# Substitutions in a minibinder against a teleost 1-alkyl-2-acetylglycerophosphocholine esterase

A tyrosine stands out on one helix of the target, a 1-alkyl-2-acetylglycerophosphocholine esterase from teleost fish, offering both a ring for packing and a hydroxyl for hydrogen bonding. A methionine, a leucine, two glutamates and a second tyrosine share its helix, and loops border the site. All structures and binding outcomes described here come from computational prediction, and none has been measured experimentally.

Target sequence: MNHDRRPRVWLIGSSIIARLRSYLSANRLDKNLGLKCDIIWDGRGGRRWEHLLPLLHEKRAATHTDPDVIIIHLGGNSIGLPGTNRVDLMCRMKADIHEAHMLFPNSKIMFSDILPRRVWRHQTAASGYGMERTRRWLNGVMSGYMRELGMRCIHHREIGLEQLDQDGVHLNVEGNMLFEYILYNALSVEFRS

Starting binder, 63 residues: SLTSKEEDAGLSPEQRKQKKKRRLKLIRTFKMMVADLKKNPGNARFRQMVKTLEEAIAKLEAM

The tyrosine is target Y181. In the starting model, M33 on the binder's second helix rests against it and binder D36 hydrogen-bonds to it. Binder F30 covers target E174, M177 and L178, while the binder's third helix brings T52, L53 and A56 against target M177. Every substitution is made in the binder, and each design is built on and compared with the incumbent, the best design up to that point.

Design 1. M33F with L37G is predicted to weaken binding greatly. In the incumbent, M33 lies against target Y181 and L37 against target Y184, whereas the variant cannot be placed reliably. A rigid ring may fit poorly where methionine can bend, and glycine both removes a packing side chain and tends to destabilize helices. Either could be responsible, and the starting binder remains the incumbent.

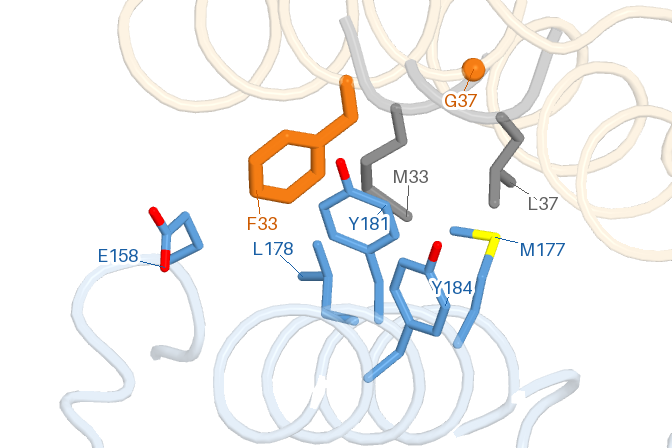
M33F and L37G near target M177, Y181 and Y184, with old side chains in gray, new ones in orange and target residues in blue. Here and below, any dashes link polar atoms that lie close in one sampled model; only those that persist from model to model count as bonds in the text.

Design 2. L26F is strongly disfavored by the calculation. Binder L26 contacts target E174 and L178, but with phenylalanine there the model finds no convincing complex. The ring is probably too bulky for this position, and the substitution is dropped.

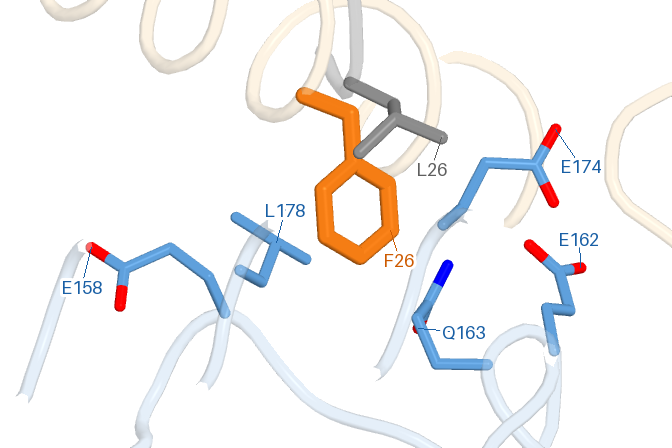
L26F amid target E162, Q163, E174 and L178.

Design 3. With L26N, predicted affinity rises sharply. The leucine's packing against target E174 and L178 gives way to an asparagine that only grazes target E162, and the binder shifts. Binder M33 gains contact with target E158, R45 hydrogen-bonds to target Y23 and F46 reaches target Y181, although R22 loses its packing on target E162. Since N26 itself touches so little, the benefit plausibly comes from a smaller, polar residue letting the rest of the binder settle differently. This design becomes the incumbent.

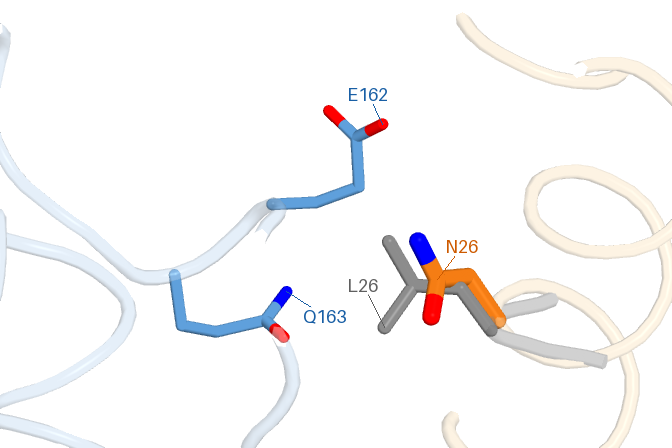
L26N beside target E162 and Q163, with the two designs superposed.

Design 4. N26H together with L53E is predicted to be highly deleterious. The incumbent's N26 lightly touches target E162 and its L53 leans on target M177, while the variant has no dependable binding mode. Glutamate would put a charge against methionine on an already acidic helix, and histidine may crowd position 26. The two effects cannot be separated, and neither substitution is kept.

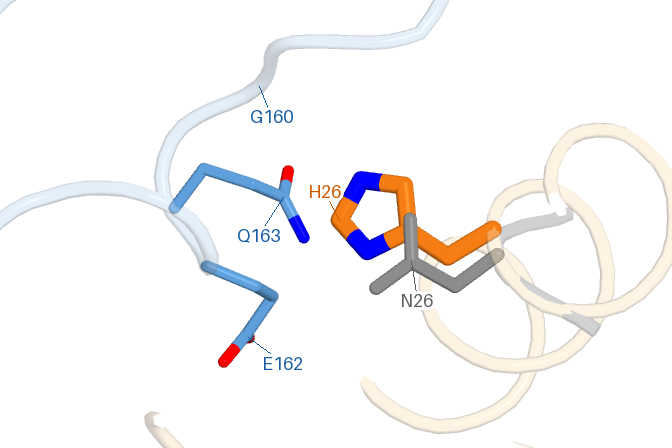
N26H near target G160, E162 and Q163, with the two designs superposed.

Design 5. Combining M33R and F46L makes predicted affinity fall steeply. Binder M33 had been nestled among target E158, L178 and Y181, and F46 had spanned target Y181 and Y184. The new complex is too uncertain to interpret. Adding a charge and removing an aromatic ring may both disturb packing around the tyrosines, and the incumbent stands.

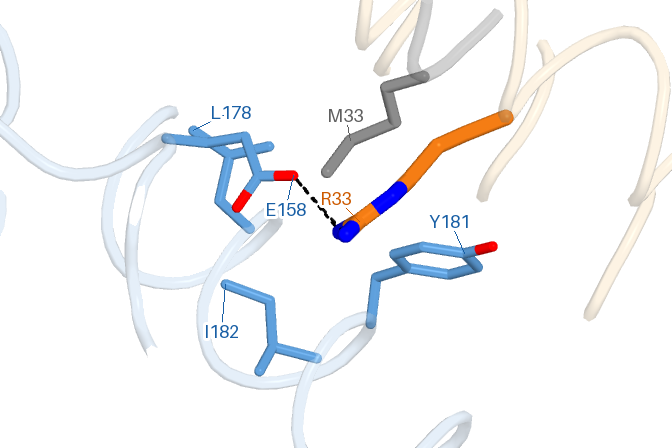
M33R among target E158, L178, Y181 and I182.

Design 6. The pair T52E and L53I is predicted to be very harmful. Both original residues touch target M177, and no reliable placement survives their replacement. Glutamate may suit this nonpolar contact poorly, while isoleucine, branched closer to the backbone, may not reproduce the fit of leucine. The pair is discarded.

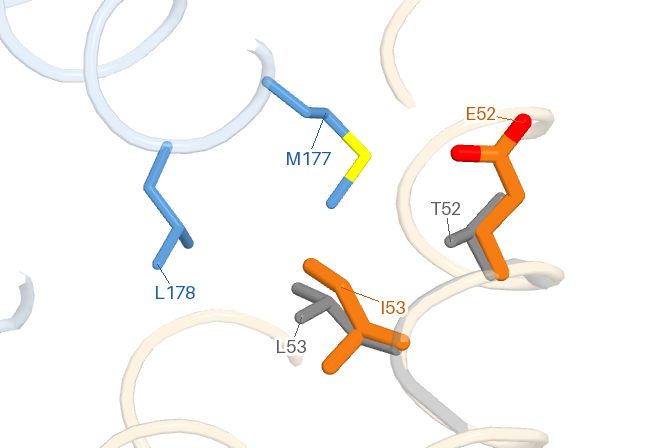
T52E and L53I opposite target M177 and L178, with the two designs superposed.

Design 7. D36N with F46W is predicted to weaken binding. The hydrogen bond from binder D36 to target Y181 dwindles to a glancing contact. W46 still meets target Y181 and Y184, but binder M49 loses its contact with target E180. The cost could lie in the missing hydrogen bond or in the larger ring displacing a neighbor, and the incumbent is retained.

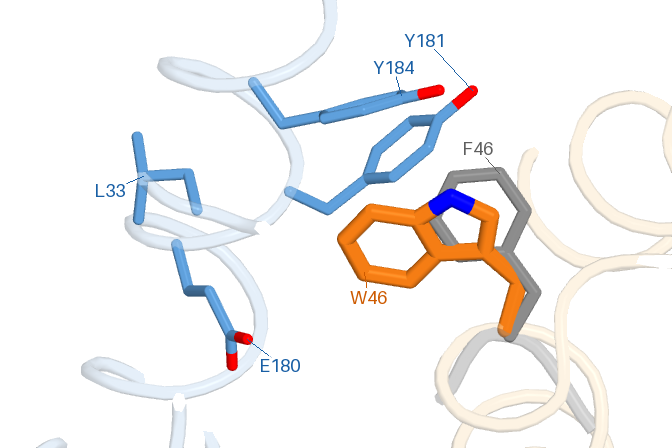
F46W with target L33, E180, Y181 and Y184.

Design 8. M33R paired with R45P is disfavored by the calculation. R33 stays against target Y181 and forms a salt bridge with target E180. Binder R45, however, had its own bridge to that glutamate, a hydrogen bond to target Y23 and packing on target L29, whereas P45 contacts only target R28. The binder moves, bringing K19 onto target E162 and R22 onto target R157 and E158, but pulling L37 and F46 off target Y181 and T29 off target E158. The new contacts apparently do not repay these losses, and neither substitution is carried forward.

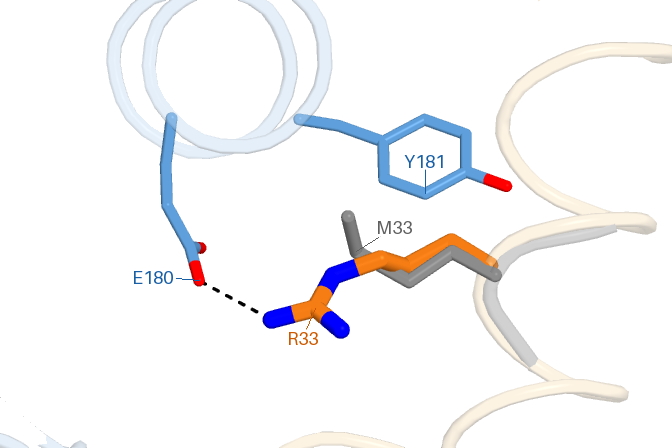
M33R next to target E180 and Y181, with the two designs superposed.

Design 9. L37F causes a large fall in predicted affinity. In the incumbent, L37 sits against target Y181, and with F37 the model no longer settles on a binding mode. The space beside the tyrosine seems to accommodate leucine but not a larger, flat ring, so L37 stays.

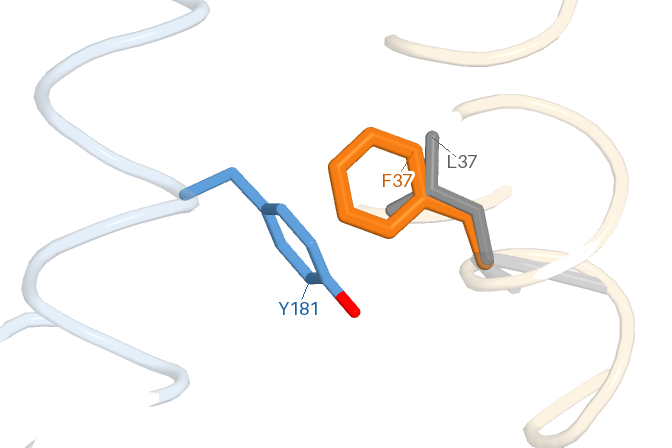
L37F beside target Y181, with the two designs superposed.

Design 10. R22N with D36V is predicted to be beneficial. At binder position 22, a salt bridge to target E162 becomes a hydrogen bond with packing on the same residue, and binder N26 gains a hydrogen bond to target Q163. V36 gives up the aspartate's hydrogen bond and scarcely reaches target Y181. A closer fit of two short amides to the target loop is a reasonable explanation, although this design isolates neither substitution. Both pass into the new incumbent.

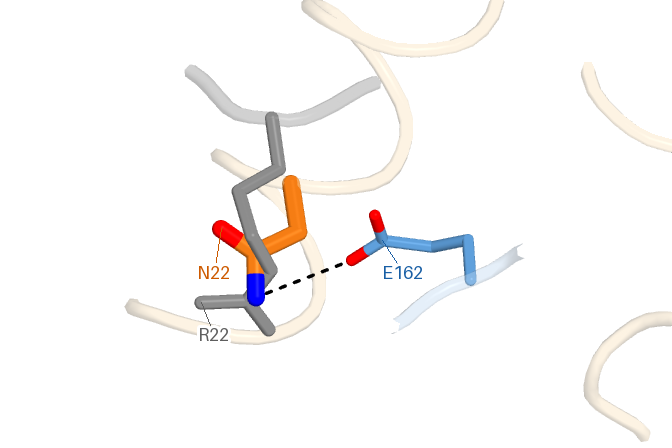
R22N facing target E162.

Design 11. R16K plus T29I is predicted to be neutral. Neither arginine nor lysine at binder position 16 makes a lasting target contact, and I29 rests on target E158 as T29 did. The similar contacts are consistent with the similar outcome, and the incumbent is unchanged.

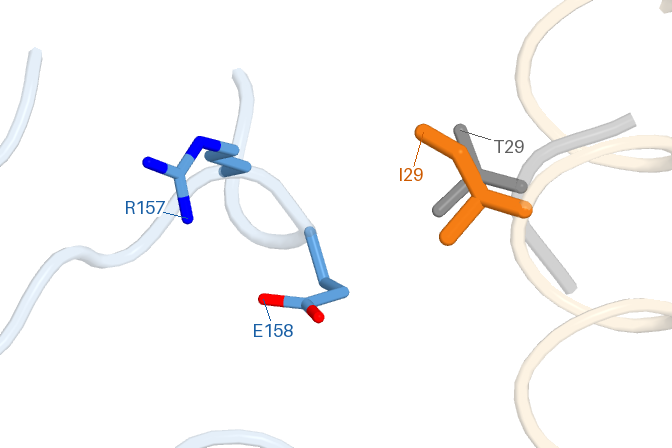
T29I near target R157 and E158.

Design 12. N26S combined with F46R is predicted to weaken binding severely. The incumbent's N26 hydrogen-bonds to target Q163 and its F46 lies across target Y181 and Y184, but the variant yields no trustworthy complex. Serine may be too short to keep the hydrogen bond, and arginine may be a poor replacement for a ring against the tyrosines. Both are set aside.

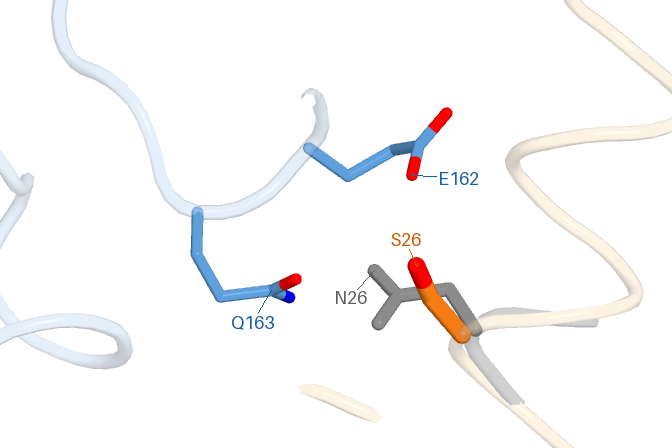
N26S by target E162 and Q163, with the two designs superposed.

Design 13. N22Y and M49I together are heavily disfavored by the calculation. Binder N22 had hydrogen-bonded to target E162, and M49 had stretched across target M177, E180 and Y181. The variant's position is unresolved. Tyrosine could be too large beside the loop, or isoleucine could lack the reach and flexibility of methionine, and the incumbent again stands.

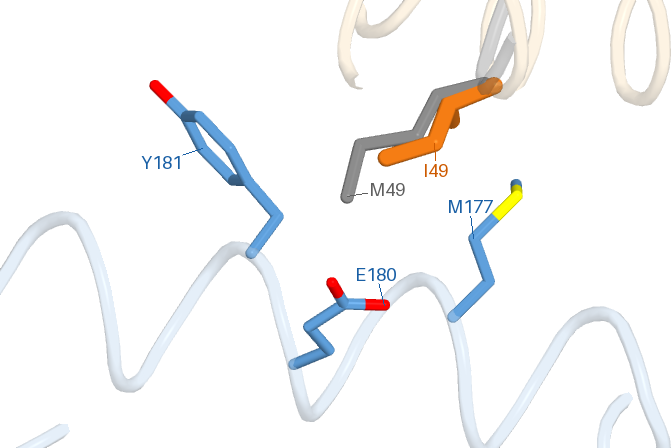
M49I opposite target M177, E180 and Y181, with the two designs superposed.

Design 14. R45H with T52L is predicted to strengthen binding. Binder R45 had bonded to target Y23 and E180 and touched target L29. H45 instead tucks against target L29, D30, L33 and G34, hydrogen-bonding to the backbone of target D30 and to target E180. Binder position 52 moves from target M177 to target N27 and L29. As the binder shifts, F30 gains target M177, and N43 and Q48 bond to the backbone of target G34 and N27, respectively. Binder T29 and M33 leave target E158, and M33 also leaves target L178. Fuller engagement of the loop around target L29 probably outweighs these losses, though the credit belongs to the pair. This design becomes the incumbent.

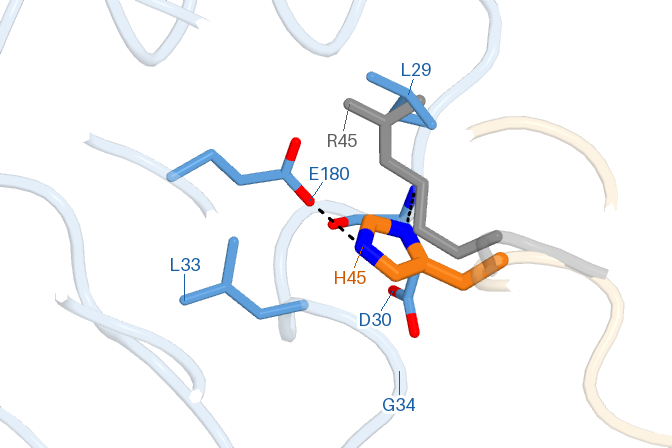
R45H with target L29, D30, L33, G34 and E180, with the two designs superposed.

Design 15. K17A with V36D is predicted to be harmless but brings no clear gain. Binder position 17 has no persistent target contact in either form. D36 restores the hydrogen bond to target Y181, and binder M33 regains target L178. These added contacts do not explain the flat result, and the incumbent is kept.

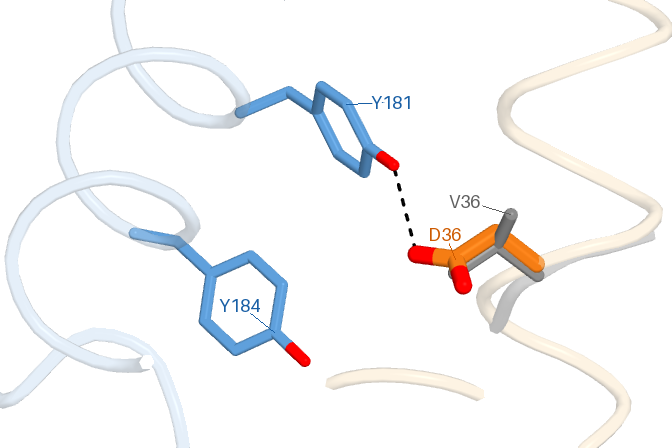
V36D near target Y181 and Y184.

The best design overall is design 14, which carries R22N, L26N, D36V, R45H and T52L. It is predicted to bind far better than the starting binder, and its interface is modelled with confidence.

Final sequence: SLTSKEEDAGLSPEQRKQKKKNRLKNIRTFKMMVAVLKKNPGNAHFRQMVKLLEEAIAKLEAM

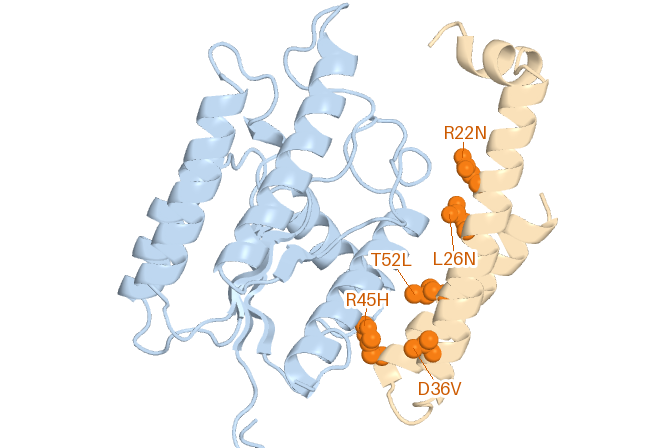
The final complex, with the target in pale blue, the binder in pale orange and side chains that differ from the start as orange spheres.

Against this target, the predictions favor a closely fitted nonpolar center with compact polar residues at its edges. In the center, binder M33, L37 and M49 surround target Y181, F46 meets target Y184, and F30, L53 and A56 cover target M177. At one edge, the favored design sets asparagines at binder positions 22 and 26 against target E162 and Q163. At the other, it pairs histidine at 45 with leucine at 52 against the target segment from N27 to G34, whose backbone hydrogen-bonds to binder N43, H45 and Q48. Binder position 36 appears to accept aspartate or valine, and positions 16, 17 and 29 tolerate the substitutions tried.

The clearest thing to avoid is phenylalanine at binder position 26 or 37, each predicted to be very harmful alone. Designs that put a charge at 33, 46, 52 or 53, or otherwise reshape the side chains at 33, 46, 49 or 53, are also disfavored, although that evidence comes entirely from paired substitutions.